# Side-chain variants of a minibinder against an MGS-like domain

The starting design was an 85-residue minibinder of three helices, which laid its second and third helices against the target, an MGS-like domain-containing protein. All structures and binding outcomes described here were computed rather than measured.

Target sequence: MKNIVVIAHDAKKPELVQFLQERLEWLQGVNLLATGRTAEYIESKGIPCKHLSPGRSGGYTQITEMIDRGEVDIVIFLRDHKVVQPHHEDIRKLLEACNVHNIPLATNYASAELLIIGLIRKEVAERFKQKPE

Starting binder: NNRAESRRLMREVERERRRTQRLIRRIRKRSPKYADEFASYLRLITGTAQRASEKHRPLILAIVLIAAQDLAGYAQKFLEALEAR

Backbone model:
């Protein structure tokens, strides 16, 4: 079962919810994890997920540590280019961990669409390569 | 241009959607559970086509079309295996 981490800046949270709502059936087969405020927003819209700490309160570091332990398969971080972040170092380390461990990372909606379409194609192939019993 | 290509690709996606739905109906006669699985993936794939942003729409639709064709092919082979039993 895949571990998928989702994060969104405040202005991108509605876009993240739209993305997830279009894929609810698929999400039932994955472990969805989110930082605290993103997780609260997602659940307020009916999407269950595992709550990590808020990003500003160690959530980014928590994700980086999970990546280092091989516990994260995909990161989707919908970033708002207008946000000046006080936690740039923690975010930088998270993004670098994705690079070091070759973790698929999408920082915008279009990249997230392509990543998930590719994953769905792979999942379909794996599920249905075998003949029915 | 982007708009014309998007319309062409969307027509092809819709054709594949209808083809797969016909296959799913036949699969359902033998296995409602497998039919539900194929239907779930079909909704997931074709729903992406409905939401693609205008700027990247031809790229997304091309990938969606490939995914839809893959699914239709698996559904066809699955139906043939069910009917050979």
């Amino acid at each position: 079962m895949k571990n998928i981490v989702v994060i969104a800046h405040d202005a991108k949270k509605p876009e993240l919810v739209q993305f997830l709502q279009e894929r609810l059936e698929w999400l039932q087969g994955v472990n969805l994890l989110a930082t605290g405020r993103t997780a609260e927003y997602i659940e307020s819209k009916g999407i269950p997920c595992k709550h990590l700490s808020p990003g500003r309160s160690g959530g980014y570091t928590q994700i980086t540590e999970m990546i280092d332990r091989g516990e994260v398969d995909i990161v989707i971080f919908l970033r708002d280019h207008k946000v000046v972040q006080p936690h740039h170092e923690d975010i930088r380390k998270l993004l670098e961990a994705c690079n070091v461990h070759n973790i698929p990372l999408a920082t915008n909606y279009a990249s997230a669409e392509l990543l998930i379409i590719g994953l769905i194609r792979k999942e379909v192939a794996e599920r249905f390569k075998q003949k029915p019993e | 241009n982007n708009r014309a290509e998007s319309r062409r690709l969307m027509r092809e996606v819709e054709r594949e959607r209808r083809r797969t739905q016909r296959l799913i109906r036949r699969i359902r006669k033998r296995s409602p559970k497998y039919a539900d699985e194929f239907a779930s993936y079909l909704r997931l794939i074709t729903g992406t086509a409905q939401r693609a942003s205008e700027k990247h729409r031809p790229l997304i639709l091309a990938i969606v079309l490939i995914a839809a064709q893959d699914l239709a092919g698996y559904a066809q082979k699955f139906l043939e295996a069910l009917e050979a039993r």

The binder covered a target helix running from about Ala110 to Lys129, the loop after it, and a neighbouring helical patch from Glu22 to Trp26. Binder residues Phe38, Tyr41, Tyr74 and Phe78 gathered around target Phe128. Salt bridges joined binder Glu37, Arg43, Arg51 and Asp70 to target Arg127, Glu25, Glu22 and Arg121, respectively. Each variant carried one swap in the binder and was compared with the working design, the best design up to that point.

## 1. R17E

The predicted effect of R17E on binding was null. Position 17 lies in helix 1, and neither arginine nor glutamate made steady contact with the target, which probably explains why the charge could be reversed. Arg17 was retained.

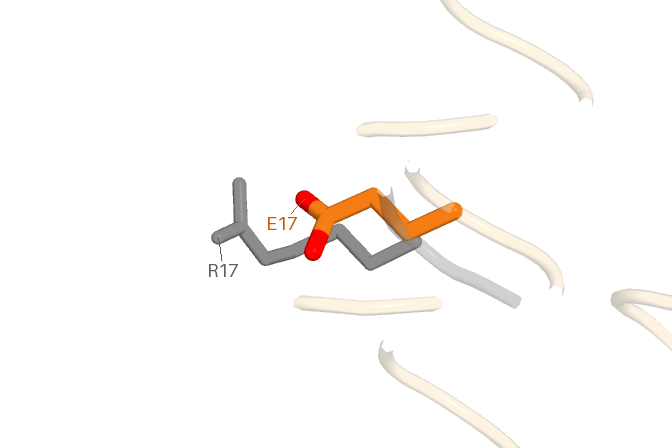
R17E, with the old side chain gray and the new one orange; target residues, blue in close-ups, are too distant to appear here. Each close-up shows one of several predicted models, with close polar atoms joined by dashes; the description keeps to bonds found in a majority of the models.

## 2. D70Q

Computationally, the binder carrying D70Q bound comparably to the working design. Asp70 in helix 3 had formed a salt bridge with target Arg121, whereas glutamine lay against that arginine and hydrogen-bonded to its backbone. One polar interaction may have compensated for the other. The swap was not kept.

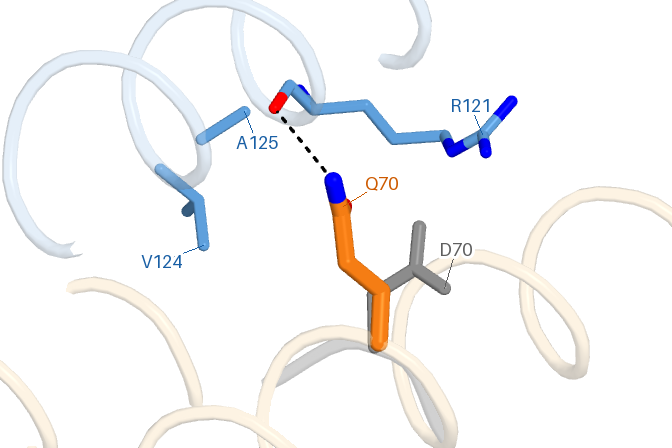
D70Q beside target Arg121, Val124 and Ala125.

## 3. F78W

Set against the working design, F78W was predicted to bind better. Phe78, late in helix 3, had touched target Phe128 and Pro132. Tryptophan kept both contacts, extended to target Gln130 and Lys131, and hydrogen-bonded to the backbone of Phe128 and Gln130. Its larger ring and NH donor appear to suit the place where the target helix ends and leaves backbone carbonyls available.

Elsewhere, binder Tyr34, Ile66 and Leu71 gained contacts with target Pro132, Arg121 and Phe128, respectively, while binder Ile45 lost target Ile120. The variant became the working design.

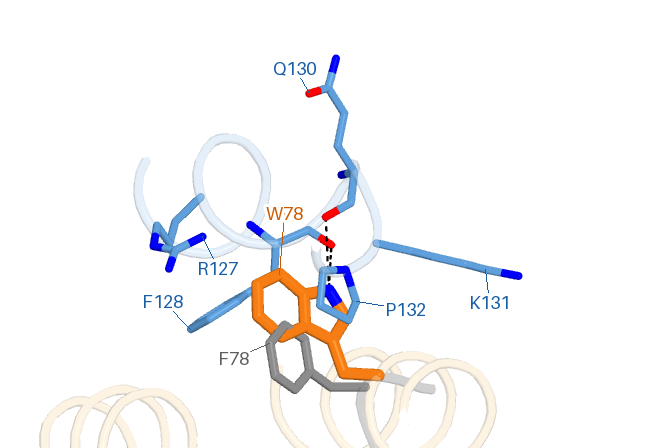
F78W with target Arg127, Phe128, Gln130, Lys131 and Pro132.

## 4. S40F

The S40F variant tied with the working design on predicted affinity. Ser40 in helix 2 had hydrogen-bonded to target Glu25, and phenylalanine instead rested on Glu25 and Trp26. The added packing may have been offset by the loss of that bond and of contacts elsewhere. Ser40 stayed.

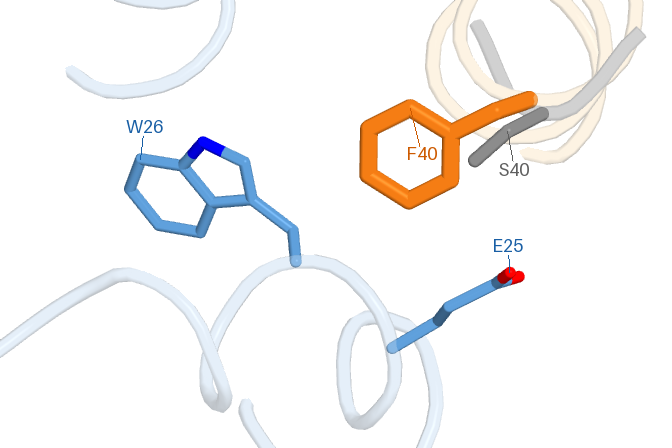
S40F next to target Glu25 and Trp26.

## 5. A67N

With A67N, modelled binding stayed where it was. Ala67 in helix 3 had sat against target Ile117 and Arg121, and asparagine kept only the arginine contact. The site seemed to accommodate a larger, polar side chain without offering it a hydrogen bond, and alanine was retained.

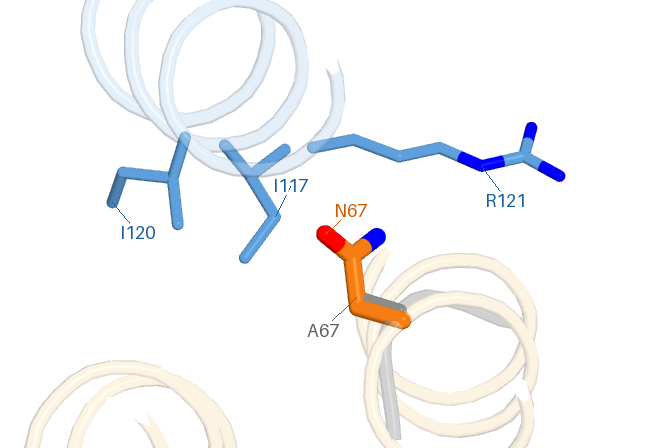
A67N with target Ile117, Ile120 and Arg121.

## 6. S40K

In the predictions, the S40K variant performed on par with the working design. Lysine could in principle pair with target Glu25, but it only grazed that residue and gave up the serine's hydrogen bond. Together with S40F, this suggested that the bond mattered little. The swap was set aside.

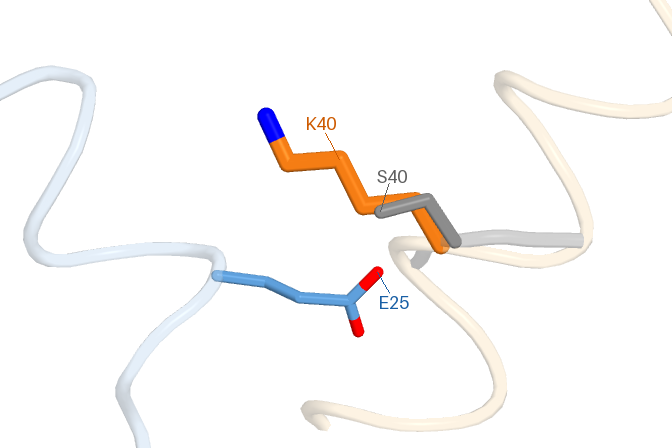
S40K near target Glu25.

## 7. F38H

The computed effect of F38H on binding was unfavorable. Phe38 in helix 2 had lain against target Phe128, and histidine did too, so no lost contact explained the result. The smaller, more polar ring is plausibly a poorer partner in this hydrophobic cluster. Phe38 remained.

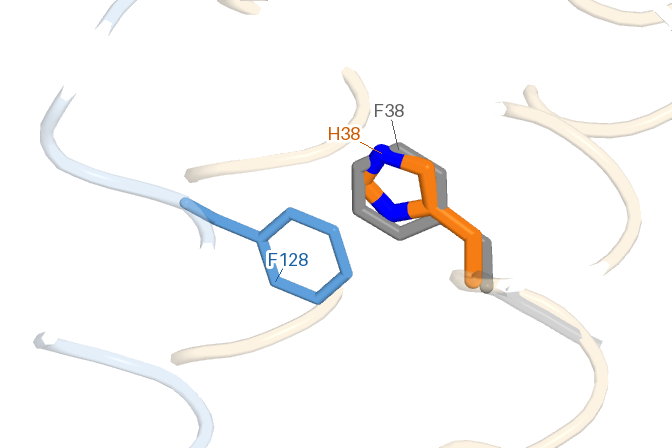
F38H beside target Phe128.

## 8. H56V

The binder carrying H56V was predicted to bind about as well as the working design. His56, in the loop between helices 2 and 3, had touched target Ala110, whereas valine found no steady partner. Binder Arg51 picked up target Tyr109 while some helix 3 contacts lapsed. The histidine's contact appeared dispensable, but the swap was not adopted.

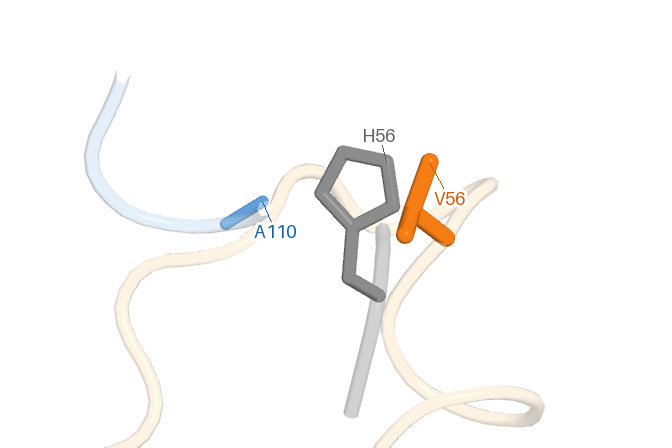
H56V near target Ala110.

## 9. F38L

Relative to the working design, F38L came out worse in predicted binding. Leucine still reached target Phe128, as phenylalanine had. Since both a nonpolar aliphatic side chain and a polar ring fell short here, the position probably favors the combination of size, flatness and hydrophobicity found in phenylalanine, which was kept.

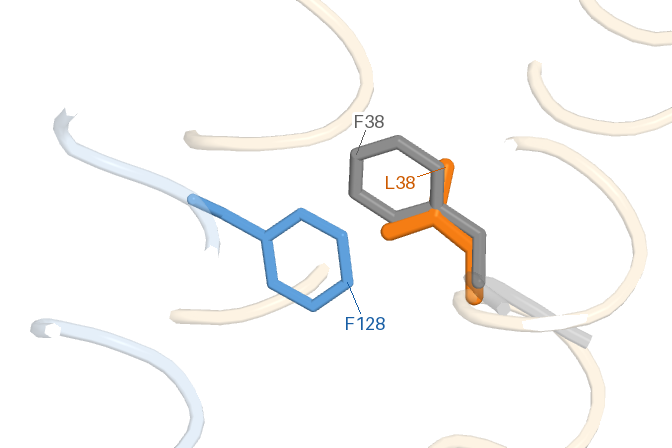
F38L beside target Phe128.

## 10. L44D

Against the working design, the L44D variant lost on predicted affinity. Leu44 in helix 2 had nestled among target Arg23, Trp26 and Ile120. Aspartate held only Trp26 and placed a negative charge near target Glu25, and binder Tyr41 lost its hydrogen bond to target Glu123. Charge repulsion and reduced nonpolar packing were the likely costs. The swap was dropped.

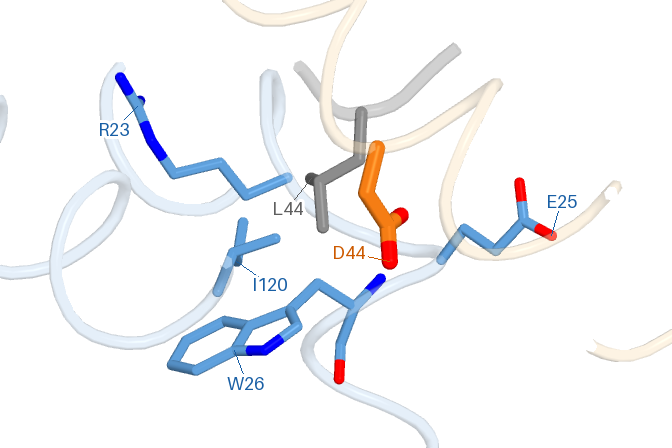
L44D with target Arg23, Glu25, Trp26 and Ile120.

## 11. Y41L

With Y41L, predicted binding to the target became far worse. Tyr41 in helix 2 had spanned target Glu123, Val124 and Phe128 and hydrogen-bonded to Glu123. Leucine kept Val124 and Phe128 but no longer reached the glutamate. The bond from binder Ser40 to target Glu25 and the contact of binder Tyr74 with target Lys129 also disappeared.

The swap removed the ring and the hydroxyl together, so their shares in this large decline could not be separated. Tyr41 was retained.

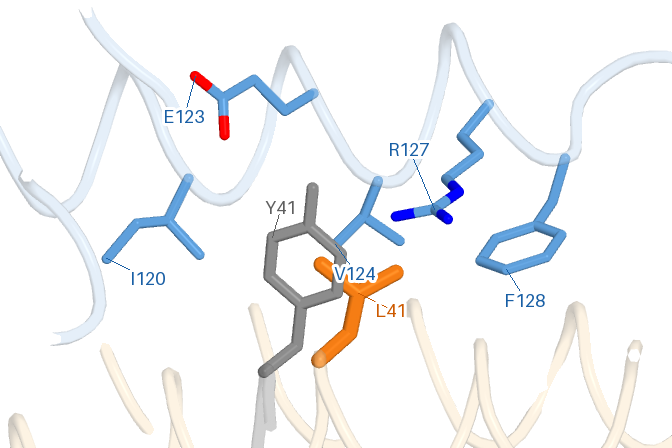
Y41L with target Ile120, Glu123, Val124, Arg127 and Phe128.

## 12. E37Y

The E37Y variant performed worse than the working design in the predictions. Glu37 in helix 2 had formed a salt bridge with target Arg127 while touching Phe128. Tyrosine lay against both residues, but that packing apparently did not replace the charge pair. Binder Tyr34, Leu59 and Ile60 also lost contacts, which may have contributed. Glu37 stayed.

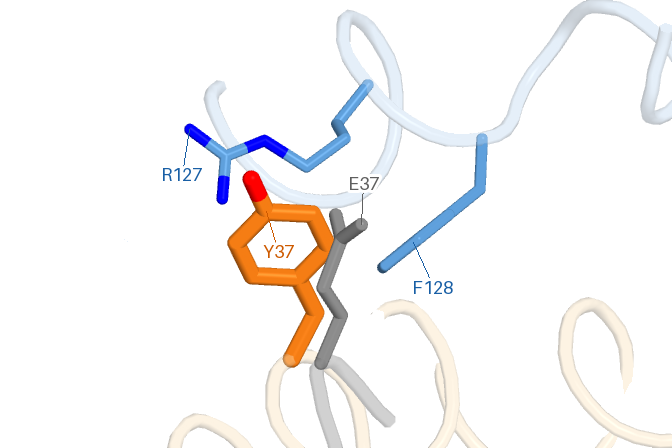
E37Y beside target Arg127 and Phe128.

## 13. L44I

The modelled effect of L44I on binding was neutral. Isoleucine preserved the leucine's contacts with target Trp26 and Ile120 and touched Glu25 in place of Arg23. Read alongside L44D, this suggested that nonpolar character matters more at position 44 than exact shape. Leucine was kept.

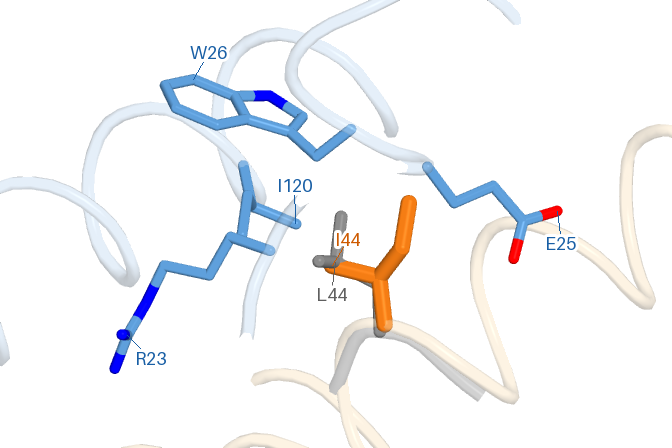
L44I with target Arg23, Glu25, Trp26 and Ile120.

## 14. R85I

Computationally, the R85I binder bound much as the working design did. The C-terminal Arg85 had rested on target Pro132 and Glu133 and hydrogen-bonded to the proline's backbone, while isoleucine made no lasting contact. Chain ends are often mobile, which may be why these interactions counted for little. The swap was not carried forward.

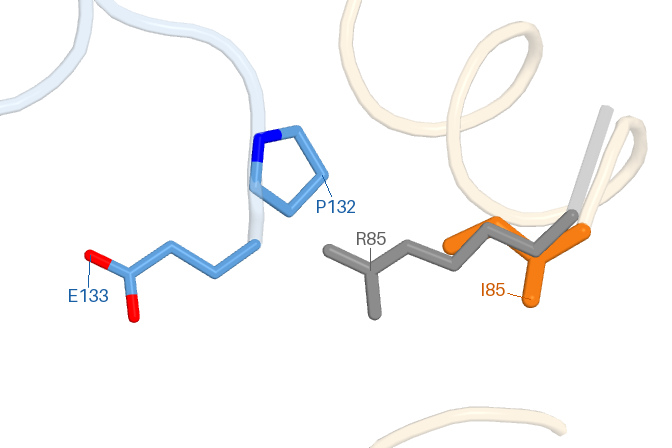
R85I near target Pro132 and Glu133.

## 15. Y74H

Compared with the working design, Y74H was equivalent in predicted binding. Tyr74 in helix 3 had covered target Val124, Ala125, Phe128 and Lys129, and histidine touched only Phe128. The contacts do not explain why the smaller footprint carried no penalty. Tyr74 remained.

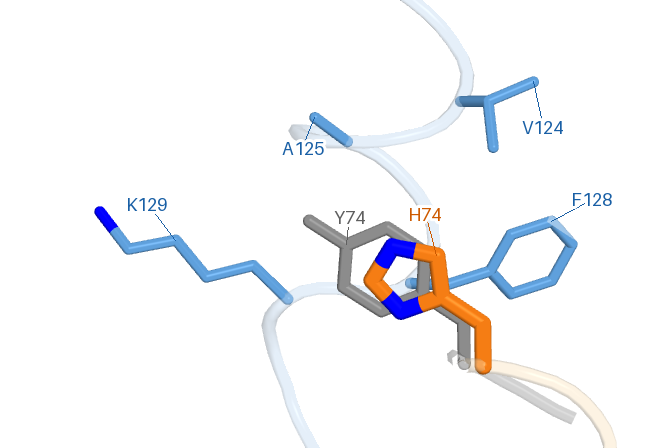
Y74H with target Val124, Ala125, Phe128 and Lys129.

## 16. T48E

Against the working design, the T48E variant won on predicted affinity. Thr48 in helix 2 had only brushed target Arg23 and Ile117. The longer glutamate formed a salt bridge with Arg23 and leaned on Ile117, and this match of reach and charge probably accounted for the gain.

Neighbouring contacts shifted as well: binder Ile45 replaced Leu44 against target Ile120, and binder Tyr41 lost its hydrogen bond to target Glu123. Improvement despite that loss hints that Tyr41 matters for more than its hydroxyl. T48E joined F78W in the working design.

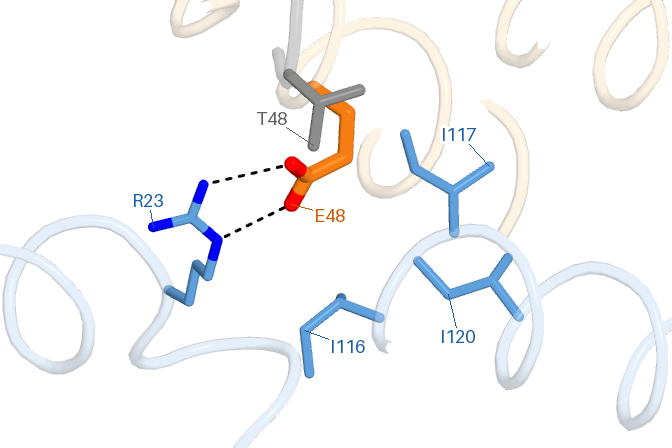
T48E with target Arg23, Ile116, Ile117 and Ile120.

## 17. R30L

With R30L, computed binding was essentially unchanged. Neither arginine nor leucine at this helix 1 position engaged the target steadily, consistent with that helix lying outside the interface. Arg30 was retained.

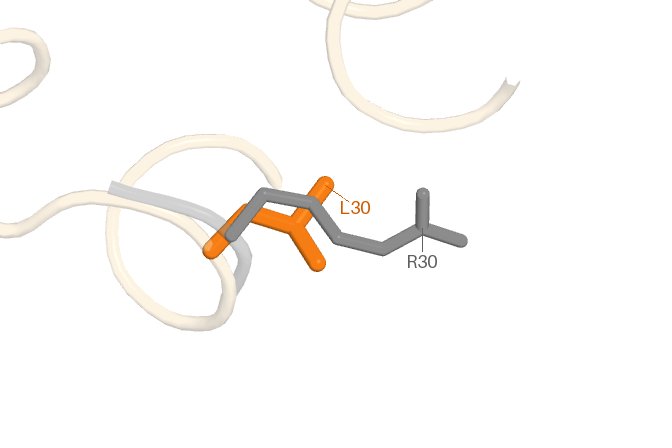
R30L, with no target residue near enough to be drawn.

## 18. R85M

The R85M variant was predicted to perform on a level with the working design. Arg85 had hydrogen-bonded to the backbone of target Pro132 and Glu133, whereas methionine only skimmed Glu133. As with R85I, the terminal contacts appeared to add little, and the swap was not kept.

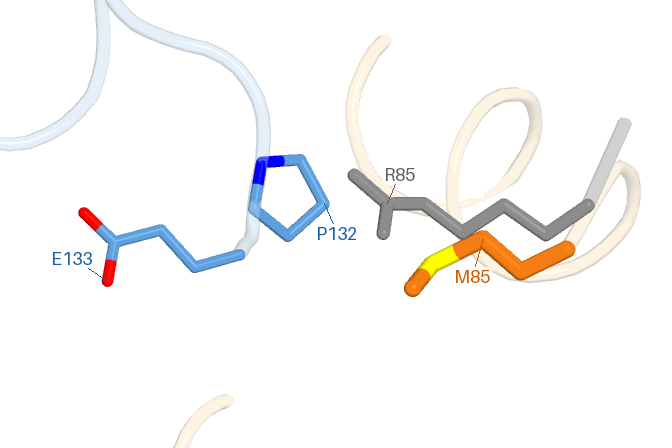
R85M near target Pro132 and Glu133.

## Final design and target preferences

The best design overall was F78W/T48E. It ranked far above the starting design in predicted binding, and its interface was modelled with confidence.

Final binder: NNRAESRRLMREVERERRRTQRLIRRIRKRSPKYADEFASYLRLITGEAQRASEKHRPLILAIVLIAAQDLAGYAQKWLEALEAR

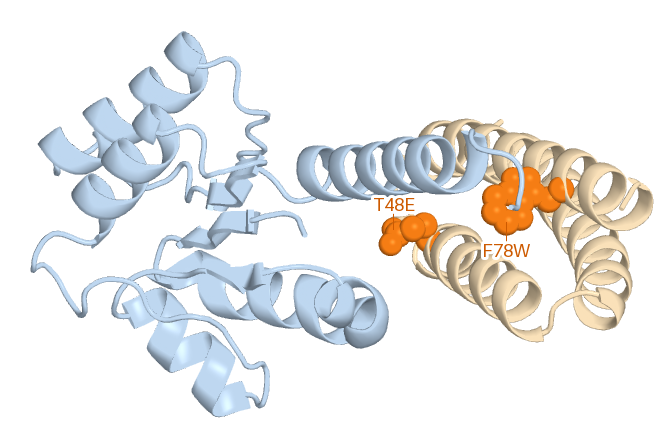
The final complex, with the target pale blue, the binder pale orange and the F78W/T48E side chains as orange spheres.

The predictions favor a binder that surrounds target Phe128 with aromatic side chains: phenylalanine at position 38, tyrosine at 41 and tryptophan at 78, where it can also bond to the target backbone. They favor glutamate at binder positions 37 and 48, paired with target Arg127 and Arg23, and a nonpolar residue such as leucine or isoleucine at 44, against target Trp26.

The changes to avoid, by the same predictions, are leucine at 41 above all, histidine or leucine at 38, loss of the acid at 37, and a negative charge at 44 beside target Glu25. Binder positions 17, 30, 40, 56, 67, 70, 74 and 85 tolerated the swaps tried without benefiting from them.